# Mutating a minibinder against bacterial FabZ

A glutamate stood out in this site on FabZ, the bacterial 3-hydroxyacyl-[acyl-carrier-protein] dehydratase: a charged side chain on a helix lined with valine and leucine.

Target sequence: MDISEIMAMLPHRYPFLMIDRVLELTPGQRVVALKNVTINEPHFTGHFPGQPVMPGVLVVEAIAQACGVMAMSAHPSFKERPLFLLGLDGIRFRQPIRPGDQLRITVVKASERRGIWFFEADVTVDGKTVVEGKVMATVIVDKPGSTP

Starting 94-residue minibinder: SDYSEEEIDRMLEIIPGQIKIYRKGEKYLKSKGESDKKELKDMASDFRKLAKKNKDLKKLYLLAAKLLDLGIENGNETYFLEAASAAFFIEYHQ

Computed backbone of the complex, before any changes:
């Protein structure tokens, strides 16, 4: 799945669209997404001068976008719908992420309970885990400003 | 999942109210109307007032208010979605 296909599925755009490619996809079950971390990303202007480190909140955003691709591929009516982040559990930032790193983001659906999705995430750089944990989210399907 | 049925019930009760924040932001982005903008600005002001009254949740209230301002300034719905998520965390932890 290339960037054009991702943009057809997710509502996110520059500078918040984080994932560059989907490497593996089992709809509603598992996804592997790719994020190239580059020196030219806007968040490096202030984080931190002389020592660029990707903010942990943006890594979590990248994970959430991978979750969105997995859920939306299984439910086409969810396409271009926002993924509403409800919680993070056991999120551990094991290594700093810097320009030049390629994030391999693996997300597995652990369960779904009454429209709430529970995901397990593992992010690797060069085969080593840099971020791991659990993500809880729901897809916003009702849009009151839309015509029936 | 590690969550009890009671915790799921509570989340489901809170979610609709916080999604309204996102929906109001989305409405503003479509209309660009002063009334819709004022509604978001008033919400940010209310969050800032609540931040002064609640020291335990002060940072979350200020974050929600800042995200609303950024959504207006940048014309980007993702900030309103993050504001809604911050508001969910505030309500869930009260």
């Amino acid at each position: 799945m290339d960037i054009s296909e991702i943009m057809a599925m997710l509502p996110h755009r520059y500078p918040f669209l984080m994932i560059d490619r989907v490497l593996e996809l089992t709809p509603g079950q598992r996804v592997v997404a790719l994020k190239n971390v580059t020196i030219n990303e806007p968040h490096f202007t202030g984080h931190f001068p002389g020592q660029p480190v990707m903010p942990g909140v943006l890594v979590v955003e990248a994970i959430a976008q991978a979750c969105g691709v997995m859920a939306m591929s299984a439910h086409p009516s969810f396409k271009e719908r926002p993924l509403f982040l409800l919680g993070l559990d056991g999120i551990r930032f094991r290594q700093p992420i810097r320009p030049g790193d390629q994030l391999r983001i693996t997300v597995v659906k652990a369960s779904e309970r009454r429209g709430i999705w529970f995901f397990e995430a593992d992010v690797t750089v060069d085969g080593k885990t840099v971020v791991e944990g659990k993500v809880m989210a729901t897809v916003i399907v009702d849009k009151p400003g839309s015509t029936p | 999942s590690d969550y009890s049925e009671e915790e799921i019930d509570r989340m489901l009760e809170i979610i609709p109210g916080q999604i309204k924040i996102y929906r109001k932001g989305e409405k503003y982005l479509k209309s660009k109307g002063e009334s819709d903008k004022k509604e978001l600005k008033d919400m940010a002001s209310d969050f800032r007032k609540l931040a002064k009254k609640n020291k335990d949740l002060k940072k979350l209230y200020l974050l929600a208010a800042k995200l609303l301002d950024l959504g207006i300034e940048n014309g980007n719905e993702t900030y309103f979605l993050e504001a809604a998520s911050a508001a969910f965390f505030i309500e869930y932890h009260q």

Nothing here was measured; every structure and every effect on binding was predicted.

That glutamate, target Glu61, initially lay near Glu82 on binder helix 4. Binder helix 1 ran across target Phe84, Leu86 and Ile116 and formed salt bridges with target Arg113 and Arg114. Each variant was made from the current lead and compared with it, beginning with the starting design. Below, residues belong to the binder unless labelled as target or FabZ.

## Glu6Lys/Glu82Phe/Phe88Ala

With Glu6Lys/Glu82Phe/Phe88Ala, predicted affinity held about level, and the starting design remained the current lead. Phe82 replaced the like-charge pairing with packing against target Phe16, Val57 and Glu61. Ala88 still touched target Leu86, while position 6 had no stable contact in either form. A gain at 82 may have been offset by the smaller side chain at 88, but neither was tested alone.

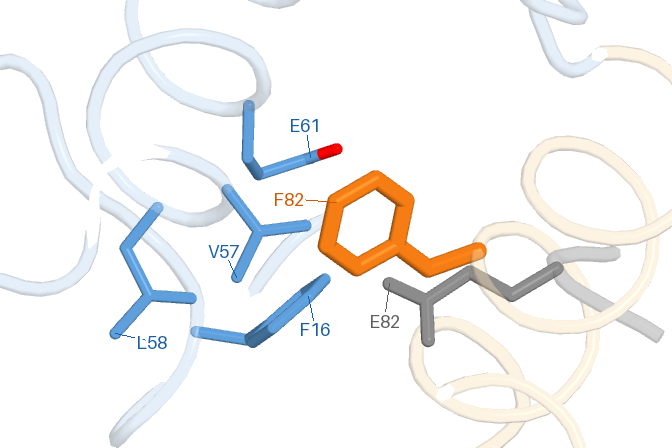
Glu82Phe, with the old side chain gray, the new one orange, and target Phe16, Val57, Leu58 and Glu61 blue. Dashes in these pictures mark polar contacts in a single prediction; the discussion ignores those that don't recur across predictions.

## Phe88Tyr

Phe88Tyr came out as favorable for predicted binding and became the current lead. On helix 4, Phe88 had rested against target Leu86, whereas tyrosine only grazed target Leu85 and Leu86. The pose shifted: Tyr3 gained a hydrogen bond to target Asp89, Met11 reached target Phe118, and Ile14 met target Leu86, although helix 1 lost some packing on target Phe84 and Ile140. The benefit plausibly came from this repositioning, since the tyrosine's own contacts did not explain it.

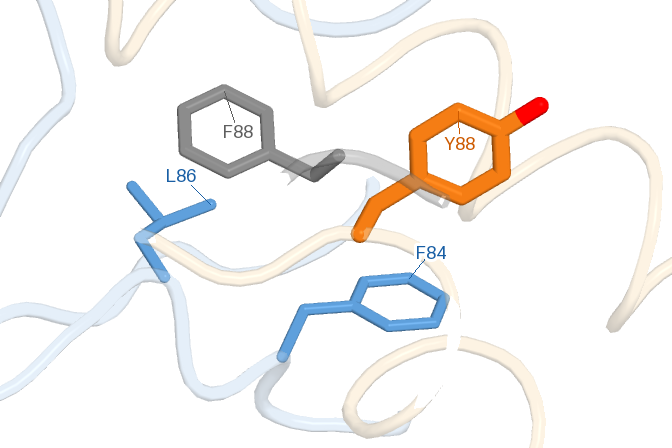
Phe88Tyr beside target Phe84 and Leu86.

## Glu5Asp/Ile14Leu/Thr78Val

The binder bearing Glu5Asp/Ile14Leu/Thr78Val was predicted to engage FabZ less tightly than the current lead and was dropped. Glu5 had bridged target Arg113 and Arg114, but the shorter aspartate reached only the former. Leu14 lost isoleucine's contact with target Leu86. Val78 gave up a hydroxyl, kept target His12 and added target Pro11. The helix 1 losses may have outweighed that addition.

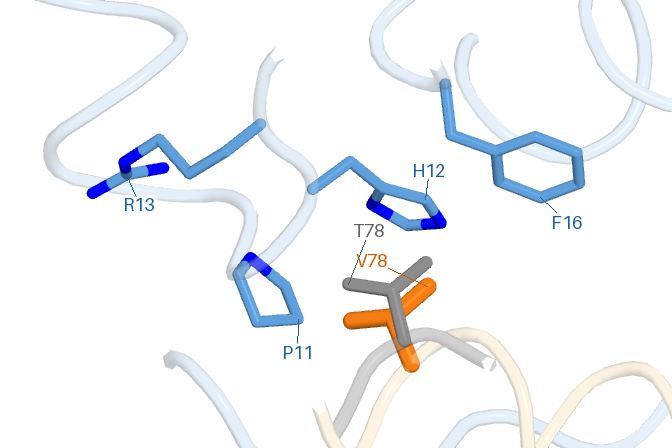
Thr78Val near target Pro11, His12, Arg13 and Phe16.

## Asp9Asn/Leu12Tyr/Arg23Gln

The computed effect of Asp9Asn/Leu12Tyr/Arg23Gln on binding was strongly negative, and the current lead stayed. Along helix 1, Asp9 had paired with target Arg114, Leu12 had lain against target Arg114 and Ile116, and Arg23 had brushed target Asp142. The variant could not be placed reliably, so a lost salt bridge and crowding at 12 were only possible explanations.

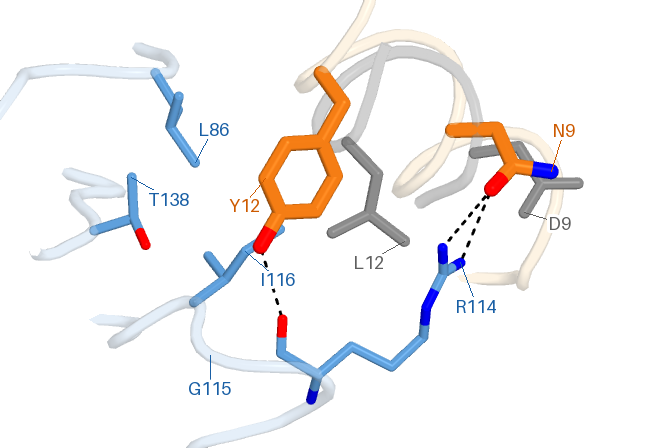
Leu12Tyr and Asp9Asn with target Leu86, Arg114 and Ile116.

## Gln18Leu

Gln18Leu sent predicted affinity down and was not kept. Both side chains touched target Phe84 from helix 1, but only glutamine could hydrogen-bond to the backbone of target Leu85. Ile14 also lost target Leu86. A strand's backbone remains polar even among greasy side chains, and leucine probably left it without a partner.

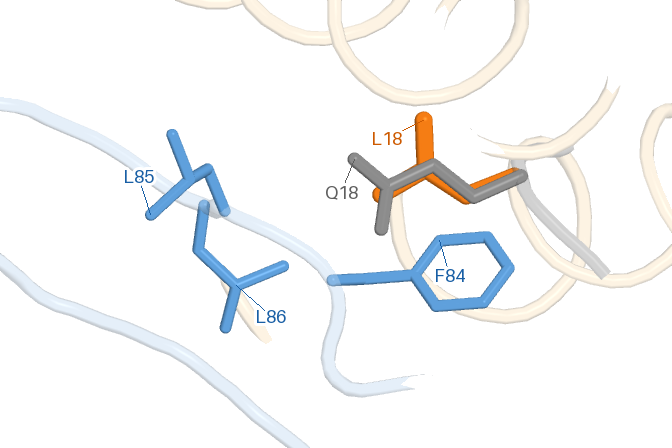
Gln18Leu beside target Phe84, Leu85 and Leu86.

## Ile19Val/Tyr22Phe/Arg23Gln

As a result of Ile19Val/Tyr22Phe/Arg23Gln, modelled affinity decreased, leaving the current lead unchanged. Val19 retained target Ile140, Phe22 kept target Pro82 but lost target Phe84, and Gln23 gave up a faint contact with target Asp142. Other residues picked up target Phe84, yet Gln18 lost its backbone hydrogen bond, and Met11 and Ile14 lost packing. Together the mutations may have unsettled helix 1.

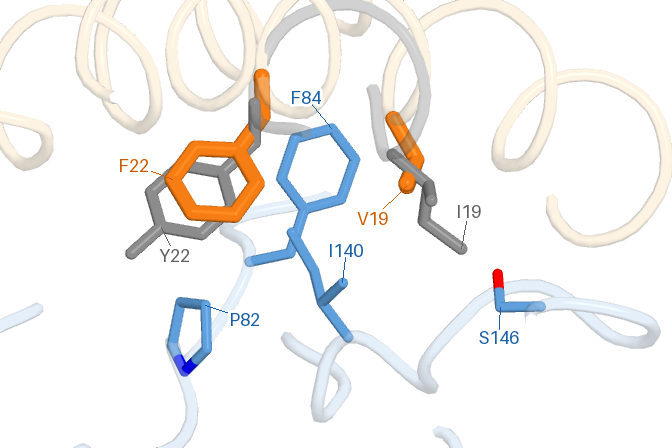
Tyr22Phe and Ile19Val near target Pro82, Phe84 and Ile140.

## Asp2Glu/Met11Ile/Glu77Gln

Asp2Glu/Met11Ile/Glu77Gln registered as roughly neutral for predicted binding and was not carried forward. Position 2, previously free, gained a salt bridge to target Lys134 but also approached the like-charged target Asp89. Ile11 kept target Met136 and traded target Ile116 and Phe118 for target Leu86. Position 77 skimmed target Pro11 either way. Gains and losses apparently cancelled.

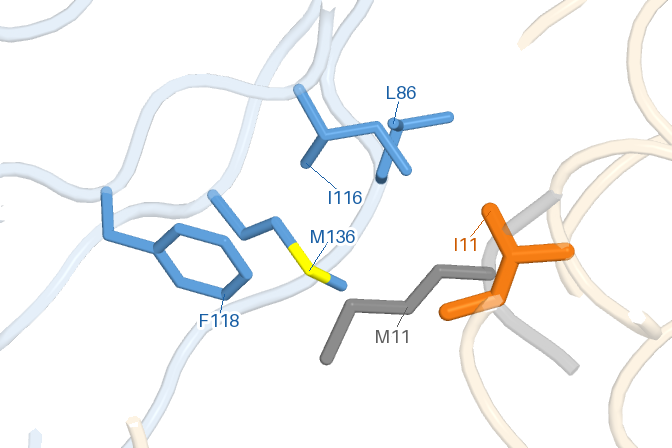
Met11Ile among target Leu86, Ile116, Phe118 and Met136.

## Leu12Phe/Gln18Asn/Glu77Lys

The binder bearing Leu12Phe/Gln18Asn/Glu77Lys was expected to hold FabZ less tightly than the current lead and was set aside. Leu12 had contacted target Arg114 and Ile116, Gln18 had bonded to the backbone of target Leu85, and Glu77 had grazed target Pro11. No dependable pose emerged for the replacements. Phenylalanine may have been too bulky, or asparagine too short to reach the strand.

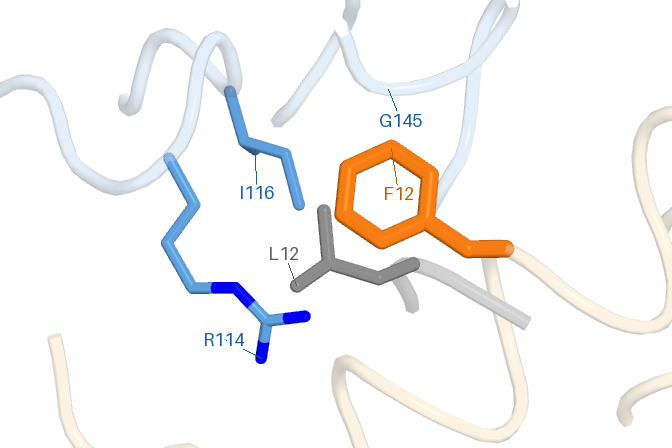
Leu12Phe beside target Arg114 and Ile116.

## Glu5His/Met11Leu/Ile14Arg

The predicted effect of Glu5His/Met11Leu/Ile14Arg on binding was strongly negative, so the current lead stood. Glu5 had paired with target Arg113 and Arg114, Met11 had covered target Ile116, Phe118 and Met136, and Ile14 had touched target Leu86. The new contacts were too uncertain to read. Removing an acid beside arginines and placing a charge against leucine were both plausible costs.

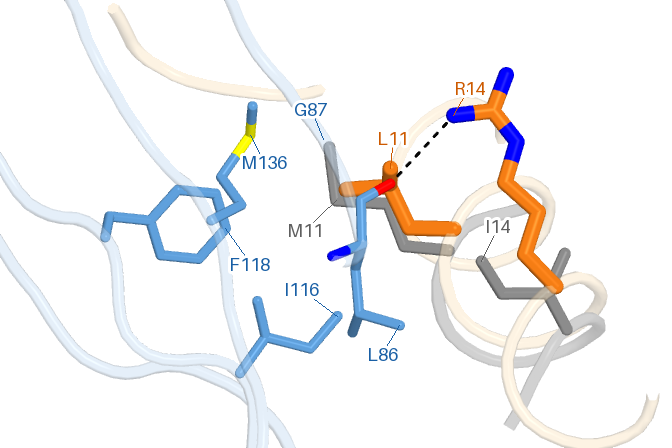
Met11Leu and Ile14Arg with target Leu86, Ile116, Phe118 and Met136.

## Thr78Ser

Thr78Ser moved predicted affinity up and became the current lead. Early in helix 4, threonine had leaned on target His12. Serine instead hydrogen-bonded to the backbone of target Arg13 and touched target Phe16. Nearby, Asn76 gained a hydrogen bond to the backbone of target Tyr14, and Leu81 met target His12. Threonine and serine both carry a hydroxyl, so removing the methyl group probably let this region settle against the target loop.

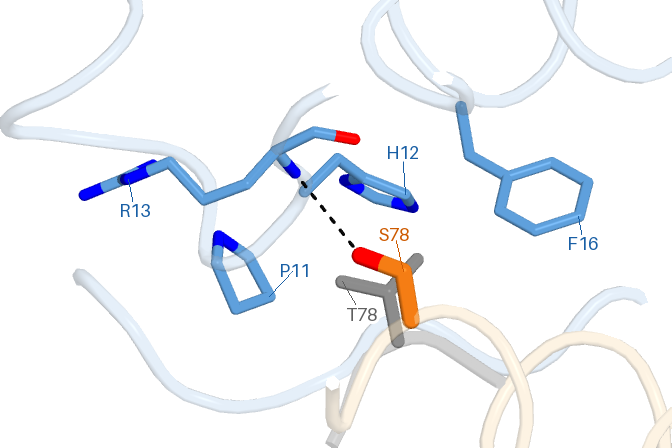
Thr78Ser near target Pro11, His12, Arg13 and Phe16.

## Ile8Phe

As a result of Ile8Phe, computed affinity fell sharply, and the mutation was discarded. The ring on helix 1 kept isoleucine's contacts with target Arg113, Arg114 and Phe118 and added target Ile116. Despite some new packing elsewhere, Tyr3 lost its hydrogen bond to target Asp89, Met11 lost target Phe118, and Ile14 lost target Leu86. The larger side chain seemed to gain its contact by displacing its neighbours.

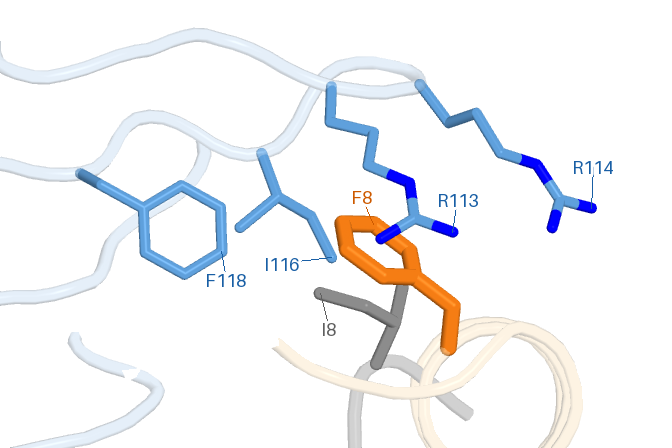
Ile8Phe among target Arg113, Arg114, Ile116 and Phe118.

## Ile8Phe/Arg23Phe/Ser85Thr

Ile8Phe/Arg23Phe/Ser85Thr came out as highly unfavorable for predicted binding and was not adopted. Phe8 again added target Ile116, while Tyr3 lost hydrogen bonds to target Asp89 and Arg113. Phe23 spread over target Ile140, Asp142 and Lys143, where arginine had made little contact. Thr85 lost serine's bond to the backbone of target Leu85. Given its effect alone, Phe8 was the likeliest cause.

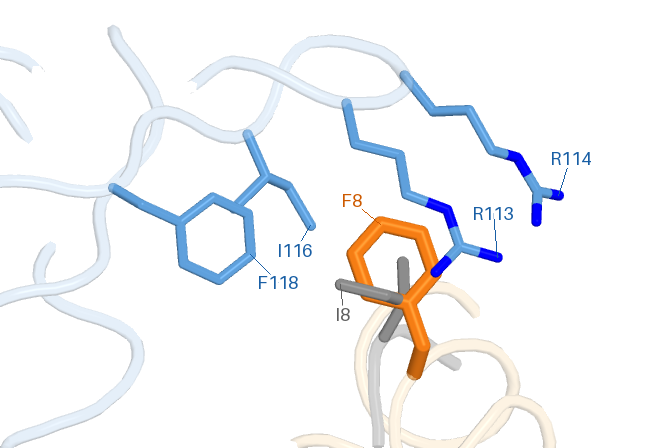
Ile8Phe in this variant, with target Arg113, Arg114, Ile116 and Phe118.

## Ile15Leu/Glu82Phe/Ser85Thr

The binder bearing Ile15Leu/Glu82Phe/Ser85Thr was predicted to engage FabZ more tightly than the current lead and replaced it. Leu15 kept target Leu86 and Thr138 and added target Phe84 and Ile140. Phe82 removed the negative charge beside target Glu61 and lay against that residue and target Phe16, Val57 and Leu58. Thr85 again gave up the backbone bond. Broader hydrophobic packing and less repulsion probably helped, though no mutation could be credited alone, and Glu82Phe had earlier appeared in a neutral variant.

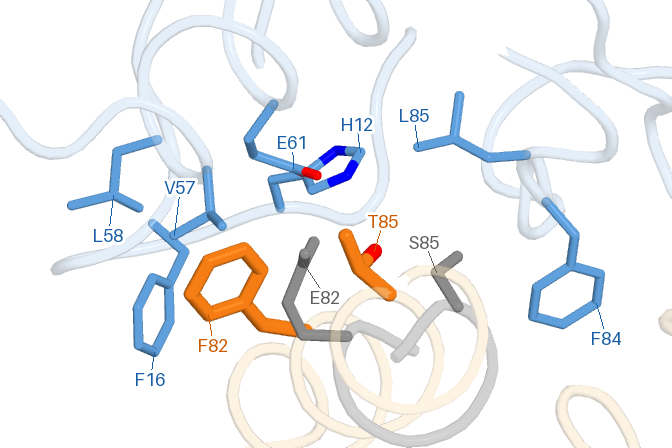
Glu82Phe and Ser85Thr with target Phe16, Val57, Leu58, Glu61 and Leu85.

## Ile8Val/Ile14Val/Ile19Met

The modelled effect of Ile8Val/Ile14Val/Ile19Met on binding was positive, making this variant the current lead. Val8 kept target Arg114, gained target Arg113 and released target Ile116 and Phe118. Val14 still touched target Leu86, Met19 retained target Phe84 and Ile140, and Ser78 gained packing on target Arg13. A preference for less bulk at 8 would fit the phenylalanine results, but these modest contact changes did not clearly explain the gain.

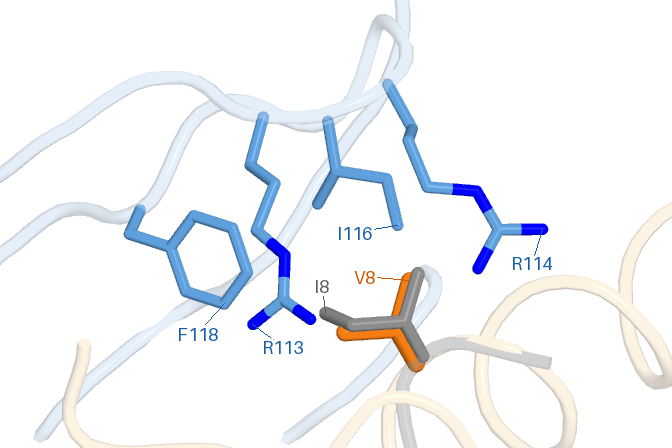
Ile8Val beside target Arg113, Arg114, Ile116 and Phe118.

## Phe89Val

Phe89Val brought predicted affinity down, so phenylalanine stayed. From helix 4, its ring had reached target Val57, Val60 and Leu88, whereas valine touched target Leu85 and Gly87. Ser78, Leu81 and Ala84 also lost contacts. Although Ile90 picked up target Val57, valine was probably too short to fill this hydrophobic patch.

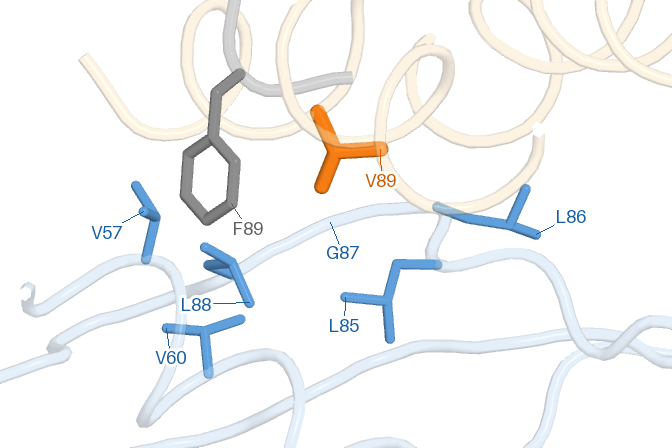
Phe89Val among target Val57, Val60, Leu85, Gly87 and Leu88.

## Final design

The best design carried Ile8Val/Ile14Val/Ile15Leu/Ile19Met/Thr78Ser/Glu82Phe/Ser85Thr/Phe88Tyr. Its predicted binding was far better than that of the starting design, and its interface was modelled with confidence.

Final sequence: SDYSEEEVDRMLEVLPGQMKIYRKGEKYLKSKGESDKKELKDMASDFRKLAKKNKDLKKLYLLAAKLLDLGIENGNESYFLFAATAAYFIEYHQ

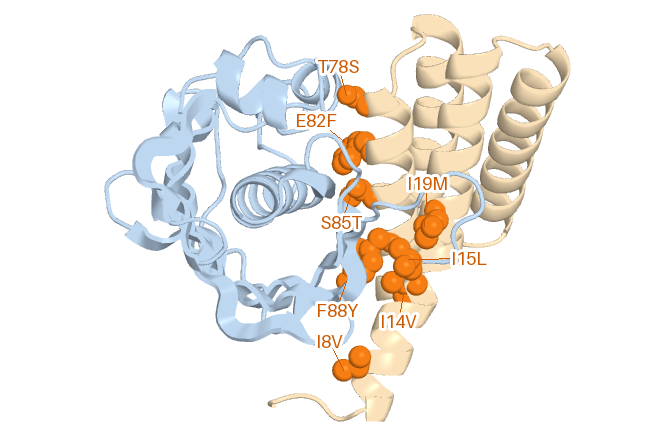
The final complex, with FabZ pale blue, the binder pale orange and side chains that differ from the start as orange spheres.

## What FabZ wants from a binder

On helix 1, the predictions favored moderately sized nonpolar side chains at 8, 11, 12, 14, 15 and 19, over and beside target Phe84, Leu86, Ile116 and Ile140. They also favored keeping acids at 5 and 9 opposite target Arg113 and Arg114, and glutamine at 18 to satisfy the strand backbone.

On helix 4, they favored a small hydroxyl side chain at 78 and aromatic rings at 88 and 89, with Phe82 accepted as part of a combination. In the final model, Tyr88 hydrogen-bonded to the backbone of target Leu88, and Thr85 gave target Glu61 an uncharged hydrogen-bond partner.

The clearest things to avoid were phenylalanine at 8, leucine at 18 and valine at 89, each of which lowered predicted affinity alone. Aromatics at 12 and arginine at 14 were also suspect, though tested only alongside other mutations.